User: The target is Elongin-B: MDVFLMIRRHKTTIFTDAKESTTVYELKRIVEGILKRPPEDQRLYKDDQLLEDSKTLGDCGFTSLTARPQAPATVGLAFRVNDEMFEQLHIEAFSSPPELPDVMKPQDSGSTANEQAVQ
The starting nanobody is: EVQLVESGGGVVQPGGSLRLSCAASGFTVGDYAMSWVRQAPGKGPEWVSWIKAKSGDTFYADSVKGRFTISRDNSKNTLYLQMNSLRPEDTALYYCARDYSTSDGRRTYYSSQGTLVTVSS

Modelled complex:
Amino acid sequence: MDVFLMIRRHKTTIFTDAKESTTVYELKRIVEGILKRPPEDQRLYKDDQLLEDSKTLGDCGFTSLTARPQAPATVGLAFRVNDEMFEQLHIEAFSSPPELPDVMKPQDSGSTANEQAVQ
Amino acid sequence: EVQLVESGGGVVQPGGSLRLSCAASGFTVGDYAMSWVRQAPGKGPEWVSWIKAKSGDTFYADSVKGRFTISRDNSKNTLYLQMNSLRPEDTALYYCARDYSTSDGRRTYYSSQGTLVTVSS
Repeated sequence: MDVFLMIRRHKTTIFTDAKESTTVYELKRIVEGILKRPPEDQRLYKDDQLLEDSKTLGDCGFTSLTARPQAPATVGLAFRVNDEMFEQLHIEAFSSPPELPDVMKPQDSGSTANEQAVQ
Repeated sequence: EVQLVESGGGVVQPGGSLRLSCAASGFTVGDYAMSWVRQAPGKGPEWVSWIKAKSGDTFYADSVKGRFTISRDNSKNTLYLQMNSLRPEDTALYYCARDYSTSDGRRTYYSSQGTLVTVSS
């Protein structure tokens, strides 16, 4: 069964499909091909739970029902920083809208944005 | 190291235009298939447009055909999306993506944080 994933670290996102039978280690090999870090320098997470290399994605709770093309599941990624330590898991948010709500603020900052209908 | 940085998003009225840019580093944009993908609030990722490596053949989702144009400038190592005749339903976070799809059918895309486009009256 196919699962659809976002592997995310800091500002980076890797979108990939895989199988429920794909192992965590195999997923780390995909990351290695793109980000050039070997599996032993990677930690993968579901939420805050560290995933074990030998487990399948299905064993880790990624299913075709929850990891869909239109709603991919997130896999967290952290890299080793030295022989003894990995960085803390940290995922930057995707770019958010500025706080330009339904109403444009009344300051005219050079008319670069159209005024909202409410004002 | 491969990097993609999107820009050019903003707020625009229906019927307006925007041009999104994607500056690439660590690879040559013309050597890889490149895509624009968008994610509207509360929805999953939607593929928008694709430009083939080398040949530059372009493809579009039906929802944007005739309004959006994907292009690249290899001398600036930059991918573009020209968006015309914008509609409120085009409101989304737009990412450029490098396609790493393999012959075994696995589809893999690398992207960054995206740039936000808001189309509202």
How does it sit on the target?

Reply: The prediction cannot place it with confidence. Every structure and change in binding described here is computed, not measured. Numbering runs sequentially along each chain, without an antibody scheme. Each trial alters the best nanobody so far, the incumbent.

User: What do Y100F and R106S do in the binder's CDR3 loop?

Reply: The variant is predicted to bind worse, so the start remains the incumbent. It loses a hydroxyl and a positive charge, but neither design has a reliable pose to explain the result.

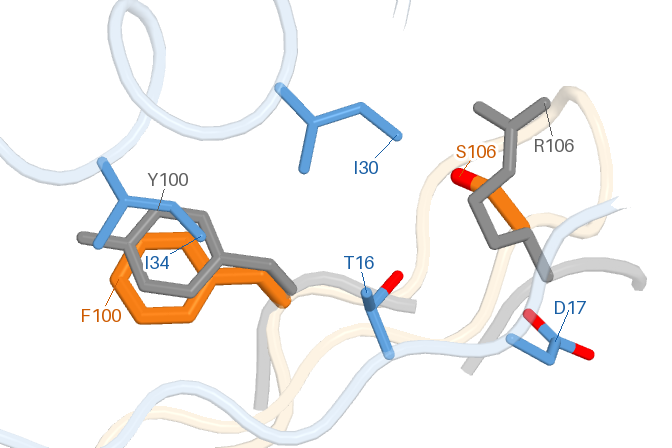
Y100F and R106S are shown with old side chains gray, new ones orange, and target Thr16, Asp17, Ile30 and Ile34 blue. Only one of the repeated predictions is pictured each time, with dashes for its possible hydrogen bonds; some don't hold up in repeat predictions, and the text doesn't count them.

User: And Y109L, further along that loop?

Reply: It is inferior by the score and is dropped. An aromatic ring becomes a smaller aliphatic group, but the placement is still too uncertain to interpret.

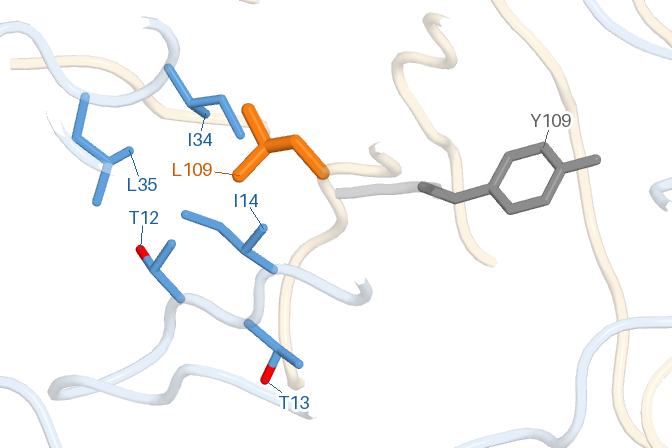
Y109L appears with target Thr12, Ile34 and Leu35, the old binder overlaid on the new pose.

User: What about Y100F, D104Y and G105R together?

Reply: This design is predicted to bind far better and becomes the incumbent. A pose emerges, though binder Phe100 has no steady contact, and Tyr104 and Arg105 only graze target Asp17. Removing an acid and adding a base near that carboxylate may help, but no single change can be credited.

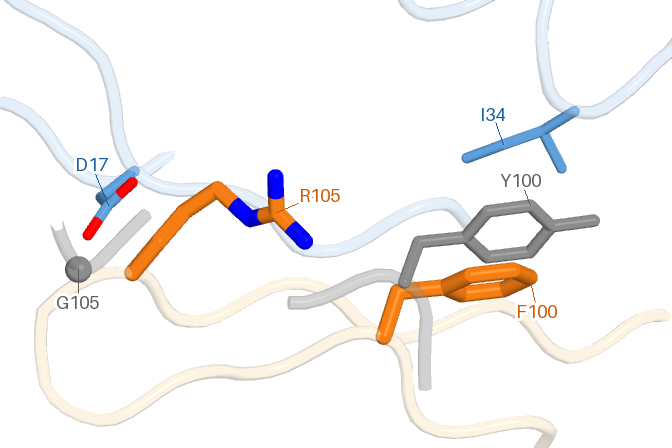
Y100F and G105R are shown with target Asp17 and Ile34.

User: How do T108L and Y109M fare?

Reply: The pair is superior by the score and carries forward. Binder Leu108 keeps the backbone hydrogen bond to target Phe15 and adds contact with target Met104. Binder Met109 trades target Leu35 for Ile14, while the pose shifts and binder Ser112 gains a backbone bond to target Ser95. Added nonpolar contact may contribute.

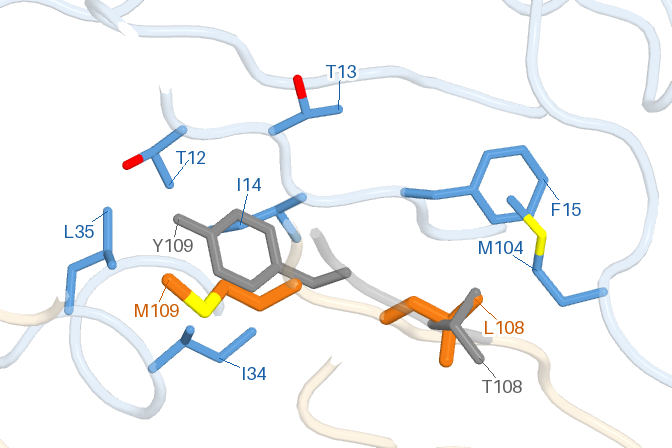
T108L and Y109M appear in overlay with target Ile14, Phe15, Leu35 and Met104.

User: And R98F, at the loop's base, with Y110N?

Reply: Predicted binding is far worse, so the incumbent stays. Binder Phe98 loses arginine's hydrogen bond to the backbone of target Ile34. Binder Asn110 keeps its backbone bond but loses tyrosine's packing against target Thr13, Phe94 and Met104. Backbone pairing alone seems insufficient.

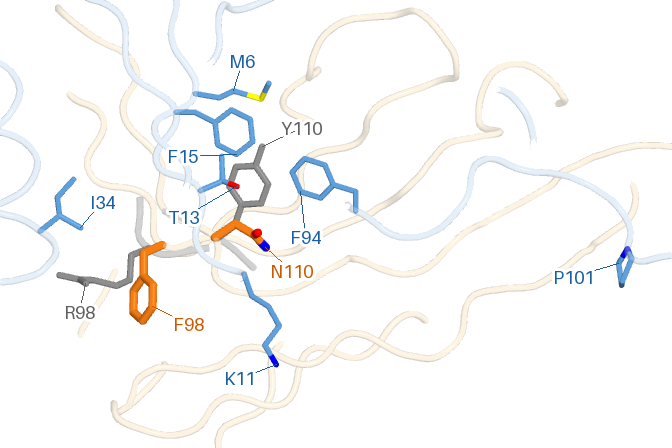
R98F and Y110N are shown with target Thr13, Ile34 and Phe94.

User: What comes of Y104F and R106L?

Reply: The variant is inferior by the score and is set aside. Either ring at binder position 104 only brushes target Asp17. Binder Leu106 rests against target Phe15, but Arg106's backbone bonds to target Asp17 and contact with Val103 disappear as the pose shifts, plausibly explaining the loss.

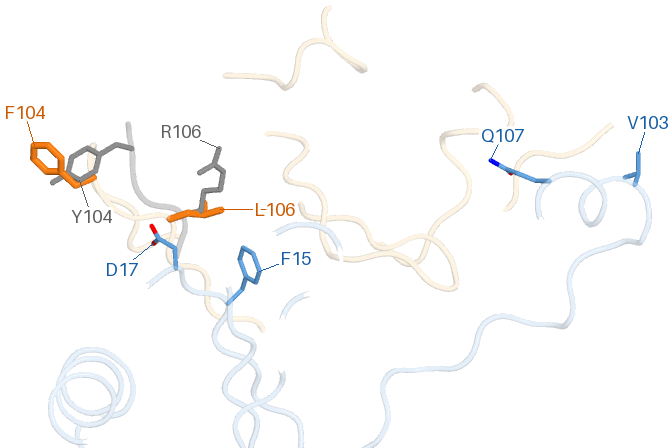
Y104F and R106L appear with target Phe15, Asp17 and Val103.

User: What about A33K in CDR1, with F100Y?

Reply: This is predicted to bind better, and both changes are kept. Binder position 33 has no steady contact before or after, and either ring at 100 lies against target Ile34. The pose shifts, but these contacts do not explain the gain.

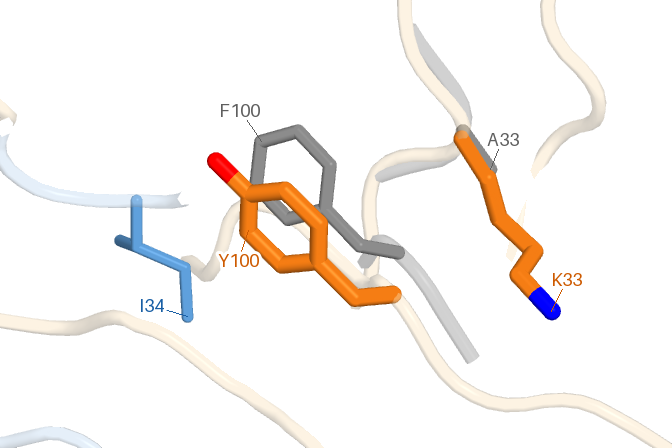
A33K and F100Y appear in overlay with target Ile34.

User: And M109Y alone?

Reply: Superior by the score, it gives the new incumbent. Binder Met109 by now packs only against target Ile34, whereas tyrosine also reaches Thr12 and Leu35. The gain belongs to this change, probably because a broad, rigid ring covers that largely nonpolar patch more fully.

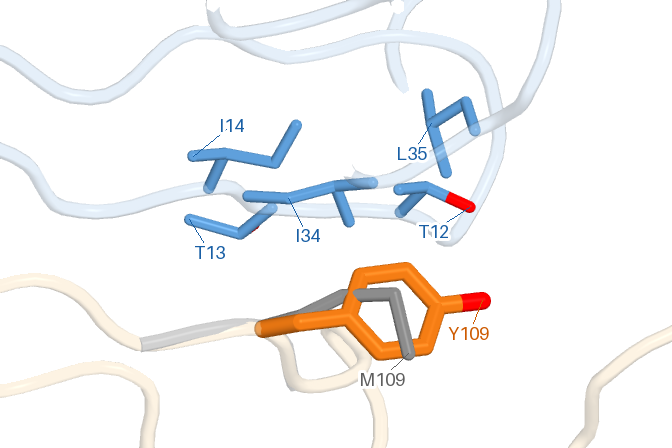
M109Y is shown with target Thr12, Ile34 and Leu35.

User: How does the trial of R105G and L108F go?

Reply: The variant is predicted to bind far worse and is discarded. Binder position 105 still grazes target Asp17, and Phe108 retains leucine's backbone bond and packing with target Phe15. The contacts leave this unexplained, though lost charge, glycine's flexibility or the ring's bulk could matter.

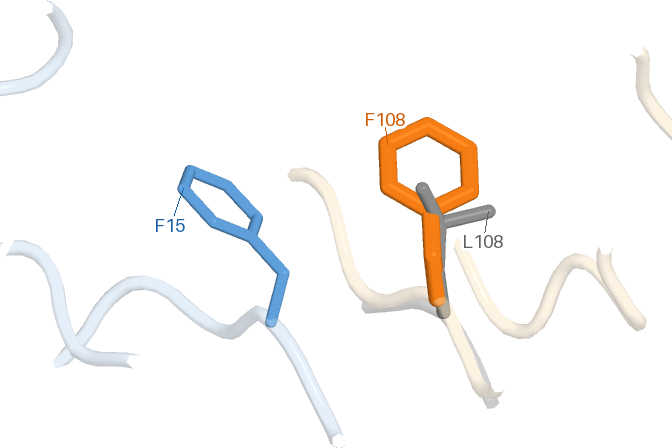
L108F is shown with target Phe15.

User: What about R105Y with R106H?

Reply: They are inferior by the score, so both arginines stay. Binder position 105 remains marginal. Binder His106 keeps the backbone bonds to target Asp17 and adds another hydrogen bond there, but loses target Phe4. The extra bond may not repay the lost packing and positive charge.

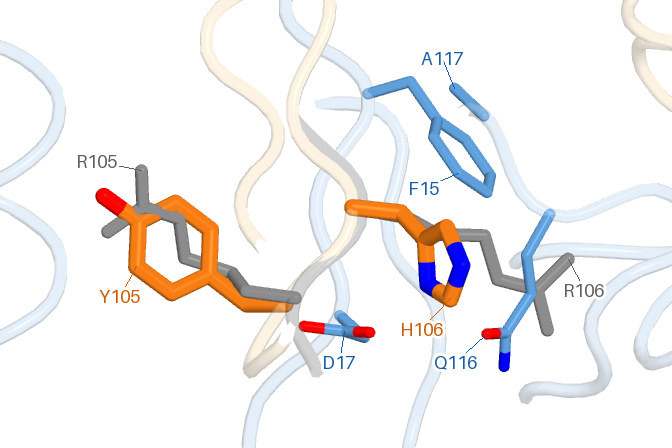
R105Y and R106H appear in overlay with target Phe15 and Asp17.

User: And Y100A, L108I and Y110W?

Reply: This combination is predicted to bind far worse than the incumbent. Binder Ala100 loses target Ile34, binder Ile108 stops packing against target Phe15, and binder Trp110 exchanges target Phe94 for Phe15. The backbone bonds at 108 and 110 survive, suggesting that side-chain fit is the problem.

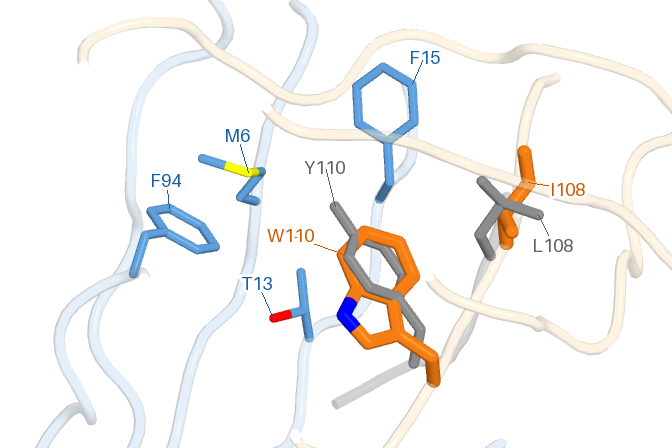
L108I and Y110W are shown with target Thr13, Phe15 and Phe94.

User: What do R106S and L108Y do?

Reply: By the score the pair is far inferior, and neither is kept. Both positions retain their backbone bonds, and binder Tyr108 still meets target Phe15. However, binder Ser106 loses target Phe4, and the binder's framework Trp47 loses target Phe15. Serine may be too short, and the larger ring may disturb neighbouring packing.

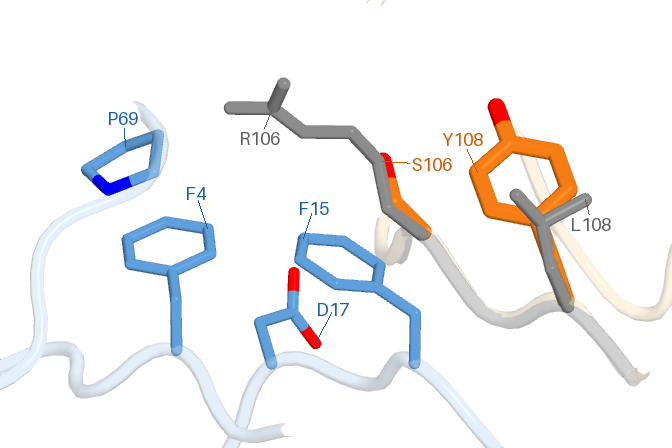
R106S and L108Y appear with target Phe4, Phe15 and Asp17.

User: How about R98Y and R106V?

Reply: The design is predicted to bind far worse, leaving the incumbent in place. Binder Arg98 only brushes target Ile34, while Arg106 engages target Phe4 and Asp17. With both replaced there is no dependable pose, so the cause is unclear.

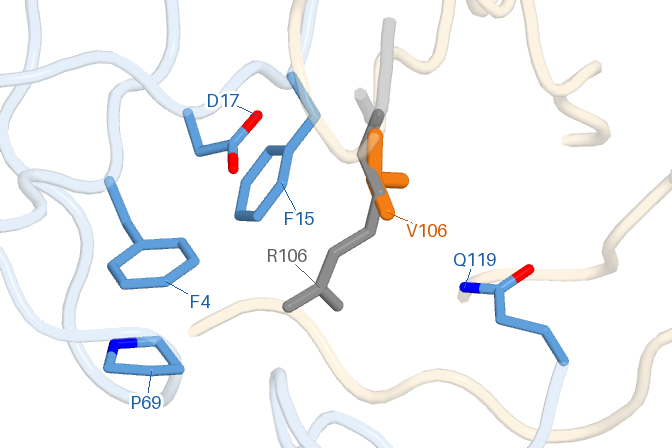
R106V is shown with target Phe4, Phe15 and Asp17.

User: And Y100W with R107Y?

Reply: The result is far inferior by the score and is dropped. Binder Trp100 still meets target Ile34. Binder Tyr107 keeps contact with target Ile30 and Ile34, but merely rests against Thr16 where arginine forms a hydrogen bond. Arginine's long stem and polar tip may suit this mixed surface, though tryptophan's bulk could also hurt.

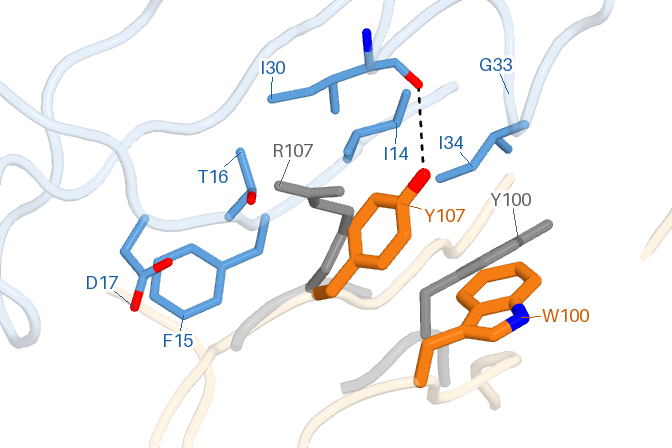
Y100W and R107Y appear with target Thr16, Ile30 and Ile34.

User: What happens with R105G and L108V?

Reply: This variant is predicted to bind far worse, so the incumbent holds. Binder Gly105 still skims target Asp17, but neighbouring Arg106 loses one bond to it. Binder Val108 keeps its backbone bond to target Phe15 without the packing. A looser loop and a shorter side chain are both plausible causes.

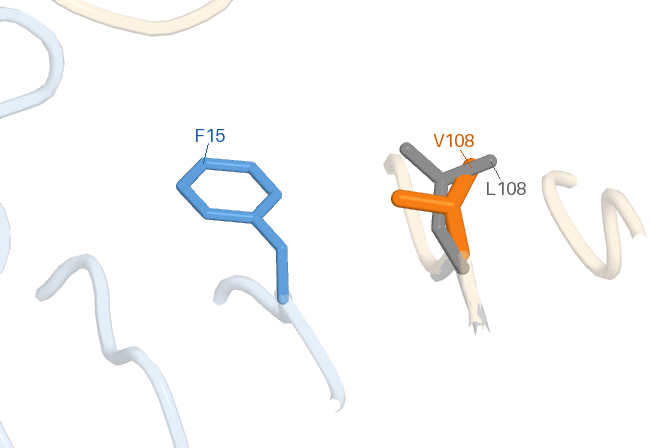
L108V is shown with target Phe15.

User: And L108F with Y109P?

Reply: Far inferior by the score, the pair is rejected. The incumbent uses these positions to meet target Phe15, Thr12, Ile34 and Leu35, while the variant cannot be placed reliably. Proline lacks an aromatic ring and constrains the backbone, so it may disrupt both packing and strand pairing, but its effect is not isolated.

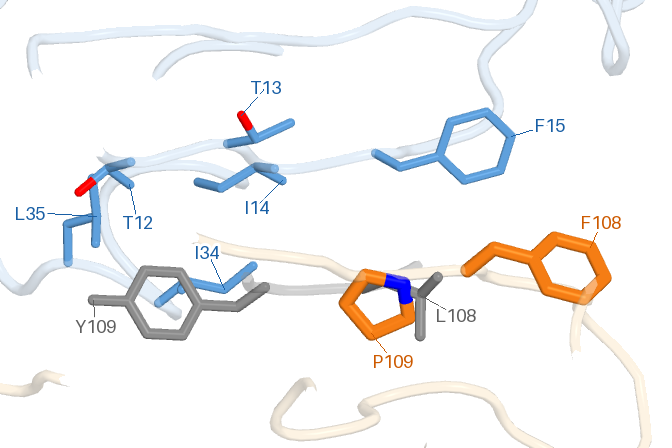
L108F and Y109P are laid onto the earlier pose with target Thr12, Phe15, Ile34 and Leu35.

User: What about Y100R and L108Q?

Reply: The nanobody is predicted to bind far worse, and neither change stays. It adopts a different pose, with binder Arg100 losing target Ile34 and binder Gln108 leaving target Phe15 for Ile34. Such polar replacements probably suit these hydrophobic partners poorly.

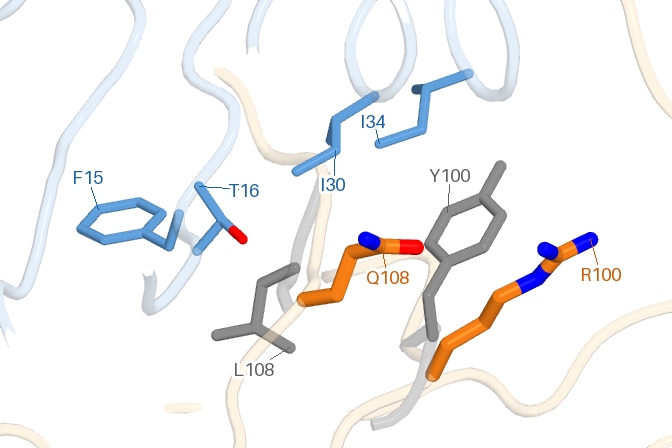
Y100R and L108Q appear with target Phe15 and Ile34.

User: How do R106V and Y109S fare?

Reply: They are inferior by the score and are not kept. Binder Val106 preserves the backbone bonds to target Asp17 but packs against Phe15 instead of Phe4, while binder Trp47 loses target Phe15. Binder Ser109 only skims the surface, giving up tyrosine's packing with target Thr12, Ile34 and Leu35, which likely contributes.

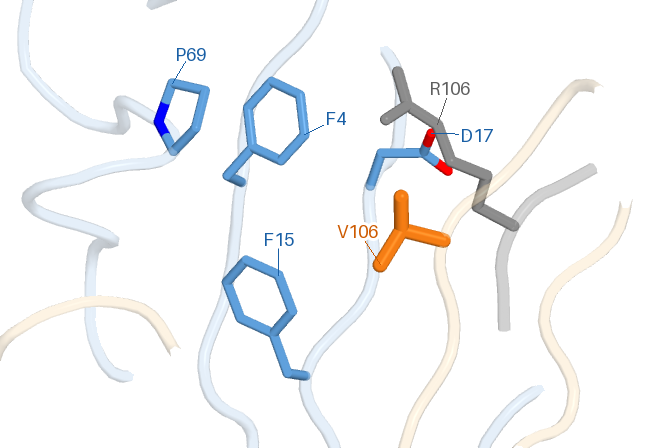
R106V is shown with target Phe4, Phe15 and Asp17.

User: Which design is best overall?

Reply: It is the incumbent formed by M109Y: EVQLVESGGGVVQPGGSLRLSCAASGFTVGDYKMSWVRQAPGKGPEWVSWIKAKSGDTFYADSVKGRFTISRDNSKNTLYLQMNSLRPEDTALYYCARDYSTSYRRRLYYSSQGTLVTVSS
It carries A33K, D104Y, G105R and T108L, with Tyr100 and Tyr109 restored. It is predicted to bind far better than the start, with a confidently modelled interface.

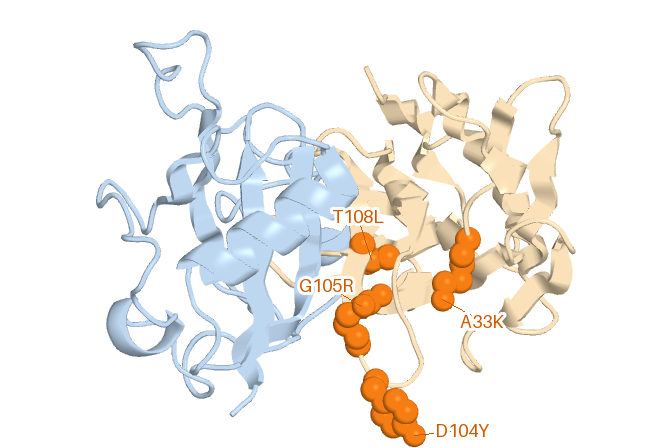
The whole complex shows the target pale blue and the binder pale orange, with side chains that differ from the start as orange spheres.

User: What does this target want from a binder?

Reply: The predictions favor a CDR3 that pairs with a target strand, joining the backbones of binder positions 106, 108, 110 and 112 to target Asp17, Phe15, Thr13 and Lys11, respectively. The binder's framework adds packing, with Pro45 and Trp47 against target Phe15, and Tyr95 and Leu116 along the target's Phe94 to Pro98 stretch.

The clearest side-chain preference is tyrosine at binder position 109, covering target Thr12, Ile34 and Leu35. Combined changes also suggest leucine at 108 for target Phe15, tyrosine at 110 for target Thr13 and Phe94, and tyrosine at 100 for target Ile34. Arginines are favored at 105 to 107, plausibly for charge near target Asp17 and reach to Phe4 and Thr16.

The predictions disfavor designs that strip these rings or arginines, reshape Leu108, or put glycine at 105 or proline at 109, although most of those changes are seen only in combination.